Client: The target is a carrier domain-containing protein: MILKEQLISVIYQAIDEVNAVLPPDQQLEKSIHTVLFGESGKLDSLGLVNMIVTTEQKIEENFGIAITLADEKAMSQRNSPFRTVESLAEYIPQLITERQHA

My starting antibody Fv is: VH: EVKLDETGGGLVQPGRPMKLSCVASGFTSSLYIVNWVRQSPEKGLEWVAQILRISILQETYYSDSVKGRFTISRDDSKSSVYLQMNNLRVEDMGIYYCTGLTRRGFYWGQGTSVTVSS VL: DVVMTQTPLSLPVSLGDQASISCRSSQSVPETLLGDSLRWYLQKPGQSPKVLIYKASNRDSGVPDRFSGSGSGTDFTLKISRVEAEDLGVYFCSQESKSRMTFGGGTKLEIK

Backbone model:
Amino acid sequence: MILKEQLISVIYQAIDEVNAVLPPDQQLEKSIHTVLFGESGKLDSLGLVNMIVTTEQKIEENFGIAITLADEKAMSQRNSPFRTVESLAEYIPQLITERQHA
Amino acid sequence: EVKLDETGGGLVQPGRPMKLSCVASGFTSSLYIVNWVRQSPEKGLEWVAQILRISILQETYYSDSVKGRFTISRDDSKSSVYLQMNNLRVEDMGIYYCTGLTRRGFYWGQGTSVTVSS
Amino acid sequence: DVVMTQTPLSLPVSLGDQASISCRSSQSVPETLLGDSLRWYLQKPGQSPKVLIYKASNRDSGVPDRFSGSGSGTDFTLKISRVEAEDLGVYFCSQESKSRMTFGGGTKLEIK
Repeated sequence: MILKEQLISVIYQAIDEVNAVLPPDQQLEKSIHTVLFGESGKLDSLGLVNMIVTTEQKIEENFGIAITLADEKAMSQRNSPFRTVESLAEYIPQLITERQHA
Repeated sequence: EVKLDETGGGLVQPGRPMKLSCVASGFTSSLYIVNWVRQSPEKGLEWVAQILRISILQETYYSDSVKGRFTISRDDSKSSVYLQMNNLRVEDMGIYYCTGLTRRGFYWGQGTSVTVSS
Repeated sequence: DVVMTQTPLSLPVSLGDQASISCRSSQSVPETLLGDSLRWYLQKPGQSPKVLIYKASNRDSGVPDRFSGSGSGTDFTLKISRVEAEDLGVYFCSQESKSRMTFGGGTKLEIK
């Protein structure tokens, strides 16, 4: 139902809003390879929180789905879902699927 | 709303360890960032350490004054954050608060007193 | 690190007076979408700090409208339009950036 390309577009919408309050040298590039958080990432802890909350808002606006990306009860043993735009776009469908089968 | 409750303070001799606990209750799924902040008459409010609670992310950060001596950690099954304080010094004495950043606001616990004296 | 300097350190007032407290940062405090880096707190005697203002100017839930915050960049102000007895205590500002927090030194609001 939700394509990876649609999720990447929604993440880019969230990046636009986060960038509006960031200095130019801290702004995020819109690319699937953009590092969001971690080694080489530009976001500090508060910046990551802002990005997560904004992404949740854009998902609800675009798809009508209320989701909590930061839920500590998610039991994935994968690489950090918040490292890159691509890893985040791959994580979201997994989380939606887990909610539907719970 | 989130409520934060600190425990584990008391009297300790210089050079000895102490472990503080912060138990979170209420709507903890949106408790994204937990800090320890301490307060003394001489230094006022002083940030000590931070831990993320964002899915599996639990990145930690420390003030320079405690780096290498203090360790912040979390146990999600107990909705708890800990501060392990090793090699305590007189300058570490004060009231220790845990704080939490949530979607709805920023919250302080009640504090727990740490006295470092020989 | 970002240094937060509060003035005055002590502010004696009569009930009903207007009070003004300044917080100045050593580096520009950025605006944020959520979890604003610039907050004001009140600590009443024997209590932990409580949030009054977030995002420099937004009142936290339940905070009376006699409290107002203003400012941006490096200069921030908290005003109390008509001081009441329940407002007495120590006021702090803080900022959060680069995964760290720093606090102002505090301002004691007390009766003359």

Where is the site?

Consultant: It centres on a largely hydrophobic helix running from target Ser45 to Glu56, with Val21, Phe37, Asp44, Ala70, Asp71 and Phe82 around it. H: and L: mark the antibody's heavy and light chains, each numbered sequentially; unprefixed residues are the target's. Every structure and outcome here is a computed prediction, with no binding measured.

Client: The starting design is our reference. What does H:Q50A do?

Consultant: H:Gln50, in CDR-H2, hydrogen-bonds to Ser45. The mutant is expected to be a much weaker binder. No reliable pose emerges, plausibly because alanine cannot supply that bond.

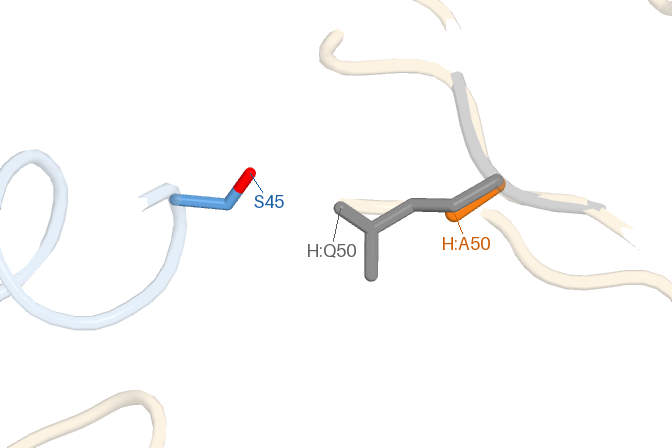
H:Q50A by target Ser45, overlaid on the earlier pose, with the old side chain gray, the new orange and the target blue. Each close-up shows one of several predicted models, with close polar atoms joined by dashes; the text follows the consensus of the predictions, so the two can differ.

Client: And H:Y32E+H:I54Y+L:S37H?

Consultant: H:Tyr32 rests on Val49, Val53 and Ala70; H:Ile54 on Leu48, Ile52, Ala70 and Phe82; L:Ser37 grazes Leu46. A weaker binder is expected, and its placement is uncertain. Charge or extra bulk may suit these hydrophobic patches poorly, but the mutations aren't separated.

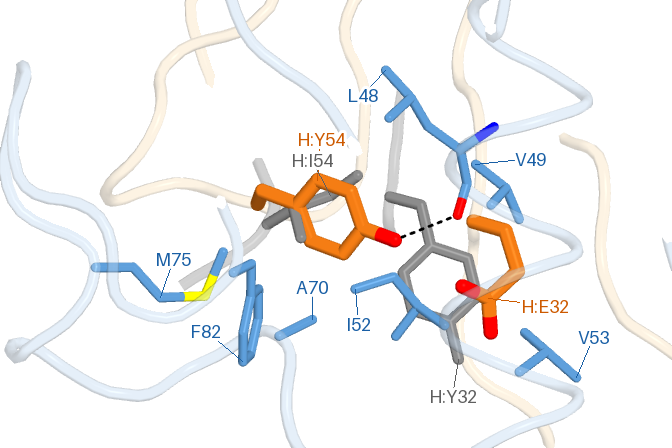
H:I54Y and H:Y32E with target Leu48, Val49, Ile52, Val53, Ala70 and Phe82.

Client: What about H:I33V?

Consultant: H:Ile33, in CDR-H1, lies against Ser45 and Val49. Valine is expected to make a weaker binder. The complex has no dependable pose, suggesting a fit sensitive to even one carbon.

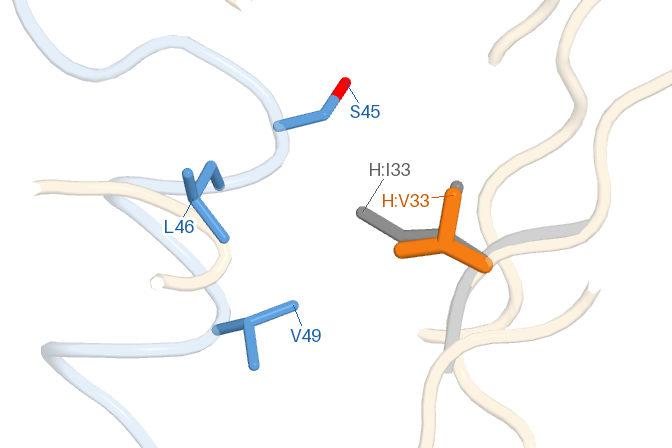
H:I33V overlaid on the earlier pose, with target Ser45, Leu46 and Val49.

Client: How does L:E31Q fare?

Consultant: L:Glu31, in CDR-L1, only brushes Val21. We expect a stronger binder, which becomes the reference. Glutamine settles against Val21, probably because a neutral amide tolerates a hydrophobic neighbour better than a carboxylate does.

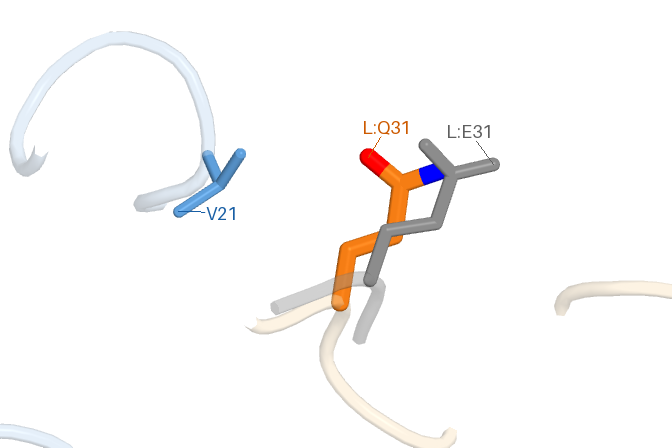
L:E31Q beside target Val21.

Client: And H:T28H+H:S55Y+H:E59I?

Consultant: H:Thr28 skims Glu72, H:Ser55 contacts Phe82 and shares a backbone hydrogen bond with Ala70, and H:Glu59 touches Phe37. This is expected to be a much weaker binder. The histidine finds no lasting partner, the isoleucine keeps Phe37, and the tyrosine moves to Phe37 and Ser80. The Ala70 bond and H:Arg53's salt bridge to Glu72 disappear, perhaps because CDR-H2 is displaced.

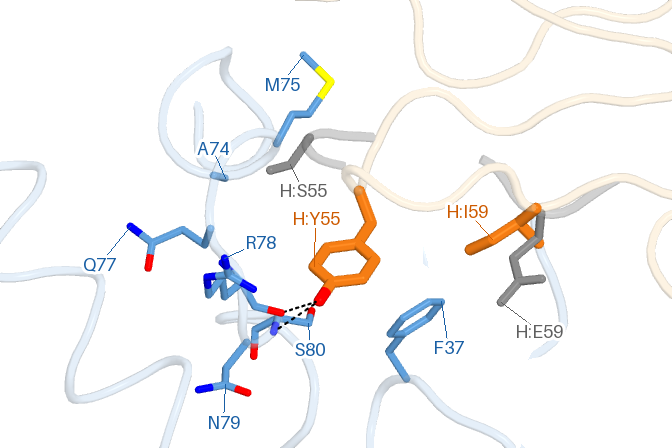
H:S55Y and H:E59I near target Phe37 and Ser80, with the old binder overlaid on the new pose.

Client: What happens with H:S29D+L:T32V+L:L33Q?

Consultant: H:Ser29 lightly touches Thr68, Ala70 and Glu72; L:Thr32 meets Leu46; L:Leu33 covers Glu17, Val18, Val21 and Asn50. The expectation is a weaker binder. The aspartate just reaches Thr68, the valine moves to Ala20 and Val21, and the glutamine keeps only Asn50. The antibody shifts, and new contacts apparently don't offset losses such as H:Gln50's bond to Ser45.

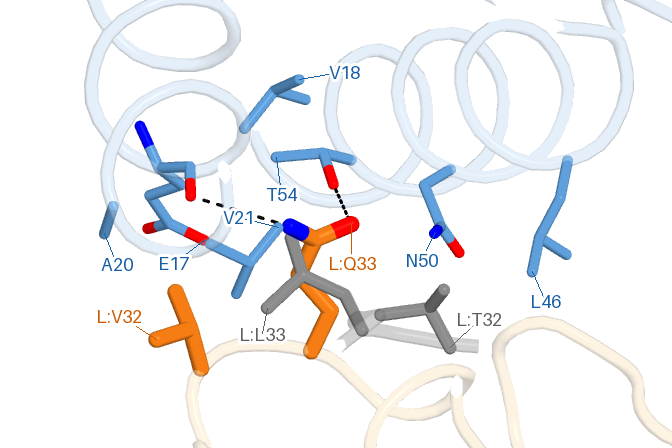
L:L33Q and L:T32V with target Glu17, Val18, Ala20, Val21, Leu46 and Asn50.

Client: And H:T28L+H:I54L+L:S97N?

Consultant: H:Thr28 and L:Ser97 sit at the fringes, by Glu72 and Asp44, while H:Ile54 occupies the Leu48 patch. Together these are expected to give a weaker binder. H:Leu54 keeps the same partners and the other two disengage. H:Ser55 loses its Ala70 bond, so altered branching next door may nudge the loop.

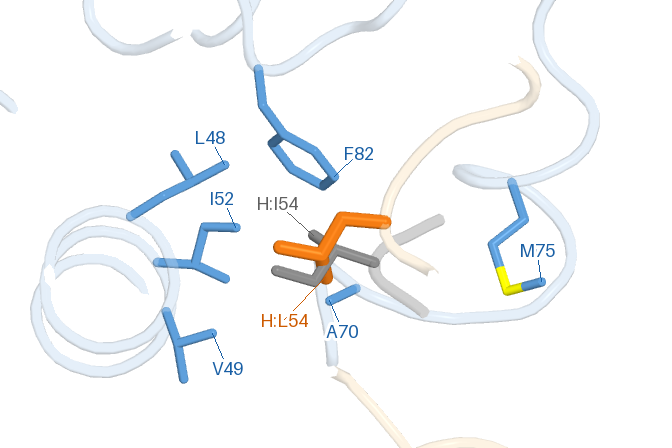
H:I54L among target Leu48, Ile52, Ala70 and Phe82.

Client: What does L:T32Y do?

Consultant: L:Thr32 leans on Leu46. With tyrosine, a stronger binder is expected, and it takes over as reference. The ring spans Val21, Leu22, Leu46, Gly47 and Asn50, likely covering surface threonine cannot reach. L:Leu33 trades Glu17 and Val18 for a backbone bond to Asn50.

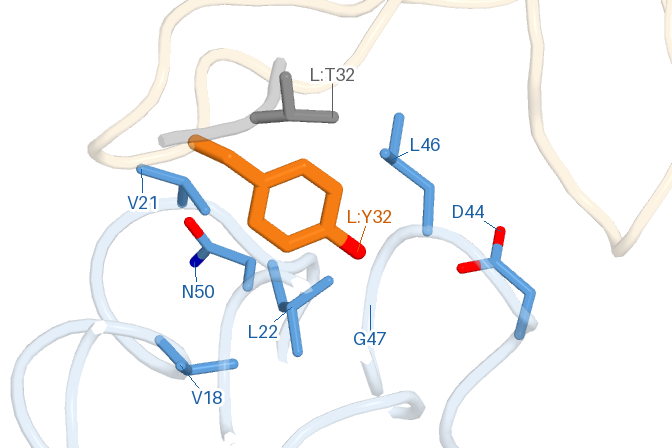
L:T32Y with target Val21, Leu22, Leu46, Gly47 and Asn50.

Client: And L:Y32N?

Consultant: That replaces the ring lying between Val21 and Leu46. Expect a much weaker binder. Asparagine retains only Val21, the pose moves, and H:Gln50 releases Ser45. A small polar group seems unable to hold this patch.

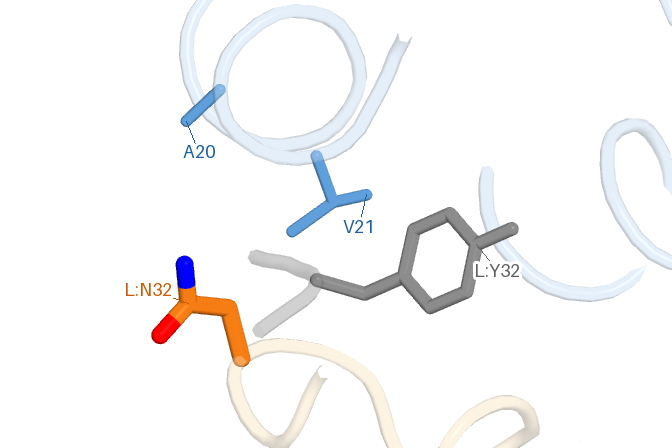
L:Y32N near target Ala20 and Val21, with the old binder overlaid on the new pose.

Client: What about L:S99P?

Consultant: L:Ser99, in CDR-L3, hydrogen-bonds to both backbone and side chain of Ser45. Proline is expected to yield a much weaker binder. It makes no stable contact, and L:Lys98 loses its backbone bond to Asp44. Having neither hydroxyl nor backbone NH, proline probably dismantles this network.

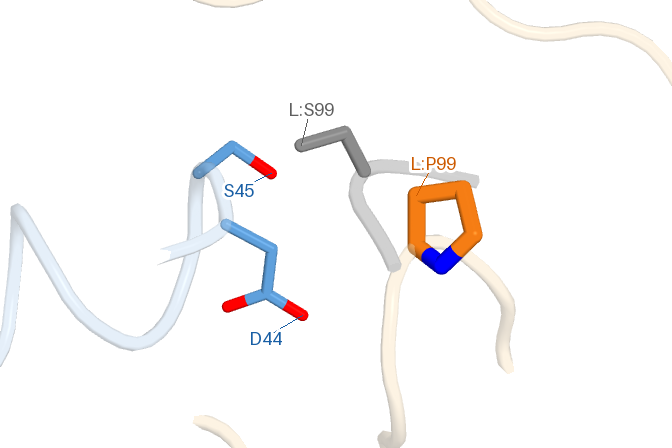
L:S99P beside target Asp44 and Ser45.

Client: How does H:Y32Q fare?

Consultant: H:Tyr32 now sits on Val49 and Ala70. A much weaker binder is the expected result. Glutamine scarcely reaches either, suggesting that the ring's broad face matters.

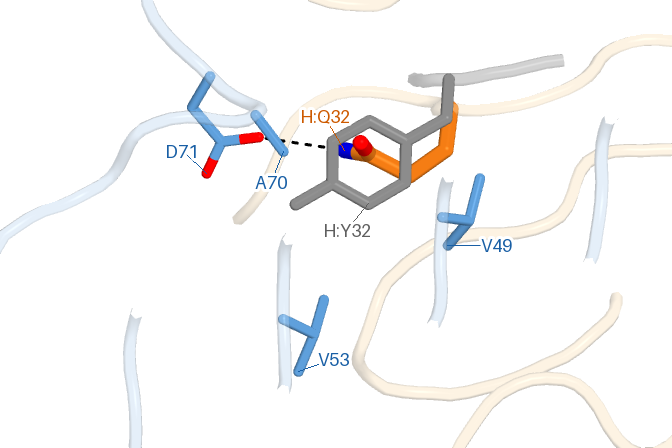
H:Y32Q with target Val49, Val53, Ala70 and Asp71.

Client: And H:L57I+H:R103T+L:S97A?

Consultant: H:Leu57 grazes Ser80 and L:Ser97 grazes Asp44, while H:Arg103, in CDR-H3, contacts Val53 and forms a salt bridge with Glu56. We expect a weaker binder. The isoleucine meets Phe37, the alanine stays marginal, and the threonine hardly reaches Val53. The lost salt bridge is a plausible cause, though it isn't tested alone.

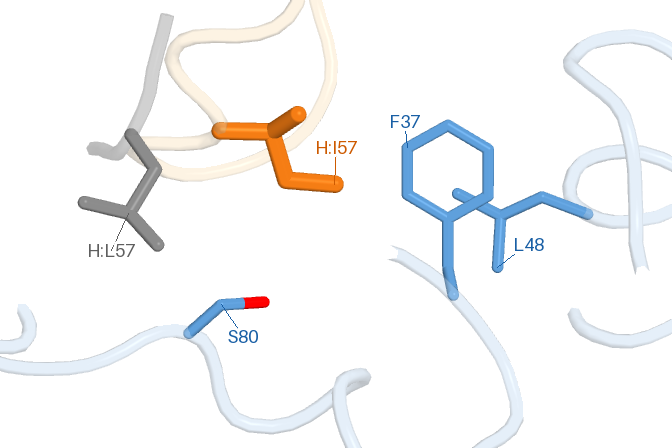
H:L57I near target Phe37, Leu48 and Ser80.

Client: What happens with H:I33Y?

Consultant: H:Ile33 still meets Ser45 and Val49. This mutant is expected to be a much weaker binder, with no trustworthy pose. Since valine also fares poorly, the space appears closely matched to isoleucine.

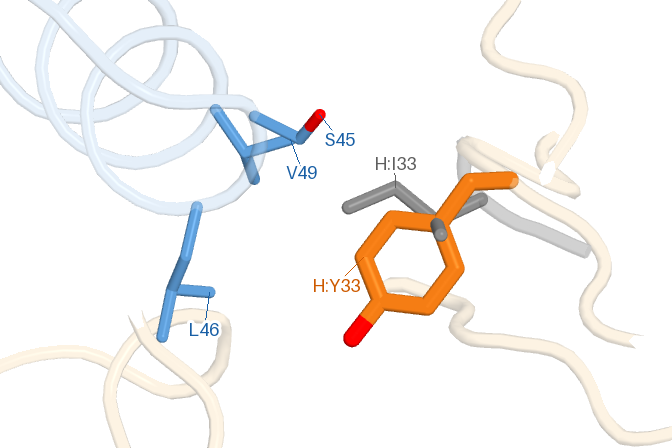
H:I33Y overlaid on the earlier pose, with target Ser45, Leu46 and Val49.

Client: And H:S55G+H:I56T+L:L33P?

Consultant: In this reference, H:Ser55 and H:Ile56 only skim the loop around Ala74 and Met75, and L:Leu33 has its backbone bond to Asn50. The combination is expected to be a stronger binder and becomes the reference. Glycine restores the backbone bond to Ala70, threonine rests on Ala74, and proline merely brushes Asn50. H:Tyr32 also gains a hydrogen bond to Asp71. Smaller residues may let CDR-H2 seat better, but no single mutation can be credited.

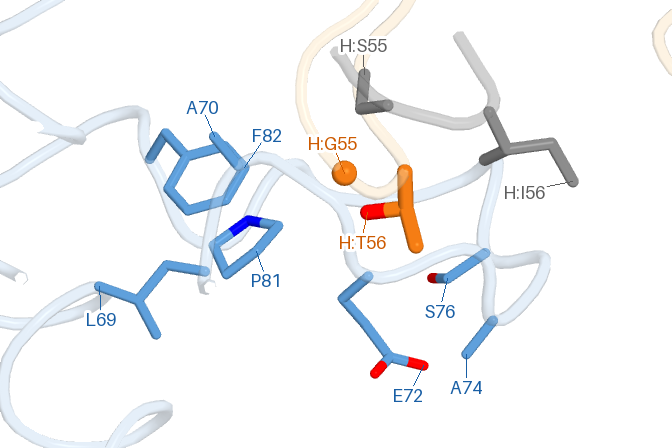
H:I56T and H:S55G near target Ala70 and Ala74, with the old binder overlaid on the new pose.

Client: What does L:D36Y do?

Consultant: L:Asp36 has slight contact with Leu46. The mutant is expected to be a comparable binder, so the reference stays. Tyrosine finds no consistent partner, suggesting a peripheral position.

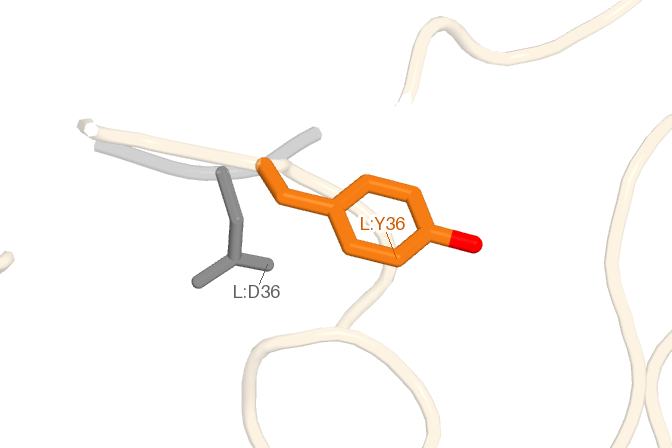
L:D36Y, with no target residue close enough to draw.

Client: And H:L52N+L:S37D+L:K98L?

Consultant: H:Leu52 lies against Phe37 and Ser45, L:Ser37 grazes Leu46, and L:Lys98 bonds to Asp44 through its backbone. Here a much weaker binder is expected. The leucine preserves that bond and the aspartate disengages. The asparagine leaves Phe37 and bonds to Ser45, while H:Gln50 loses Ser45 and H:Tyr32 loses Asp71. Exchanging hydrophobic contact for a rival hydrogen bond may be the problem.

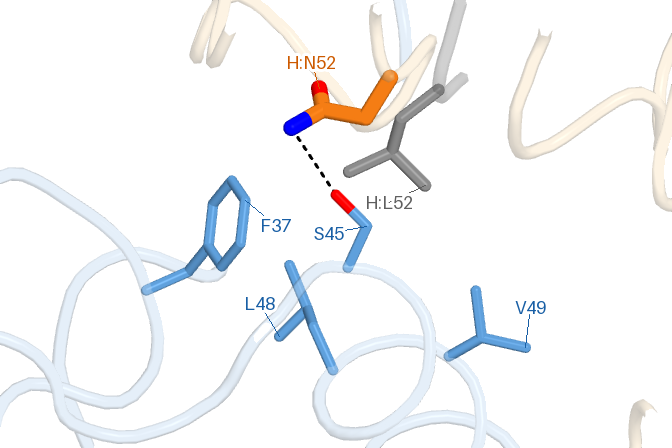
H:L52N with target Phe37, Ser45, Leu48 and Val49.

Client: What about H:Y32A+L:P30S+L:Y32I?

Consultant: H:Tyr32 engages Val49, Ala70 and Asp71; L:Pro30 touches Leu22; L:Tyr32 covers Val21, Leu46, Gly47 and Asn50. This round is expected to produce a much weaker binder. No convincing pose forms, consistent with the earlier single replacements of either tyrosine.

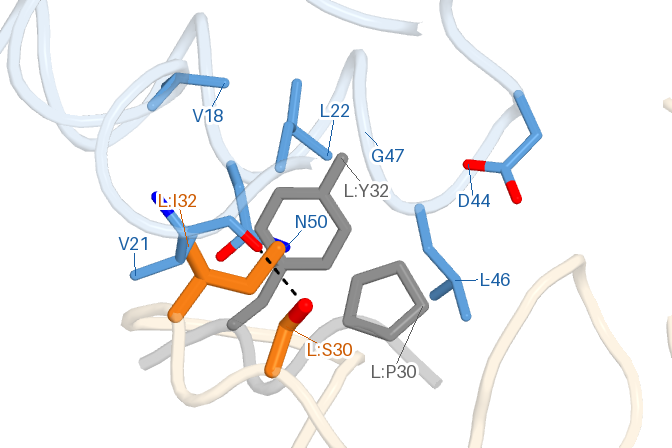
L:Y32I and L:P30S with target Val21, Leu22, Leu46, Gly47 and Asn50.

Client: Which design comes out best?

Consultant: The one carrying H:S55G+H:I56T+L:E31Q+L:T32Y+L:L33P. Its interface is confidently modelled, and it is expected to be a much stronger binder than the start.

Its sequence is: VH: EVKLDETGGGLVQPGRPMKLSCVASGFTSSLYIVNWVRQSPEKGLEWVAQILRIGTLQETYYSDSVKGRFTISRDDSKSSVYLQMNNLRVEDMGIYYCTGLTRRGFYWGQGTSVTVSS VL: DVVMTQTPLSLPVSLGDQASISCRSSQSVPQYPLGDSLRWYLQKPGQSPKVLIYKASNRDSGVPDRFSGSGSGTDFTLKISRVEAEDLGVYFCSQESKSRMTFGGGTKLEIK

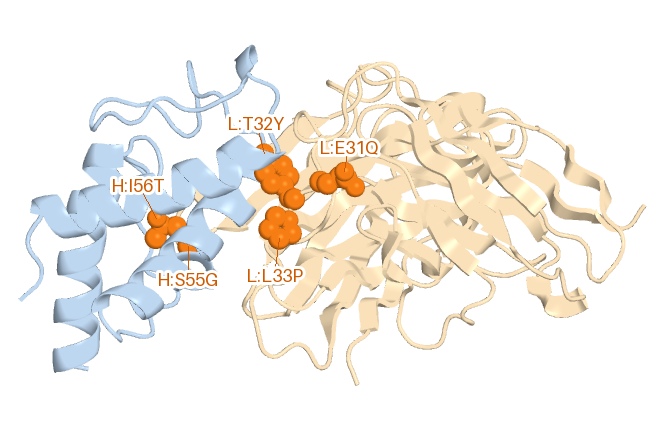
The final complex, target pale blue and binder pale orange, with mutated side chains as orange spheres.

Client: So what does this target want?

Consultant: The predictions favor hydrogen bonds to Ser45 from H:Gln50 and L:Ser99, surrounded by well-fitted hydrophobic contacts: H:Tyr32 and H:Ile33 over Val49, L:Tyr32 between Val21 and Leu46, and neutral L:Gln31 alongside. Combined mutations suggest, less firmly, keeping H:Leu52 on Phe37, H:Ile54 in the Leu48 patch and H:Arg103 opposite Glu56, with small residues at H:55 and H:56 near Ala70 and Ala74. They argue against shrinking either tyrosine, resizing H:Ile33 or removing Ser45's hydrogen-bond partners.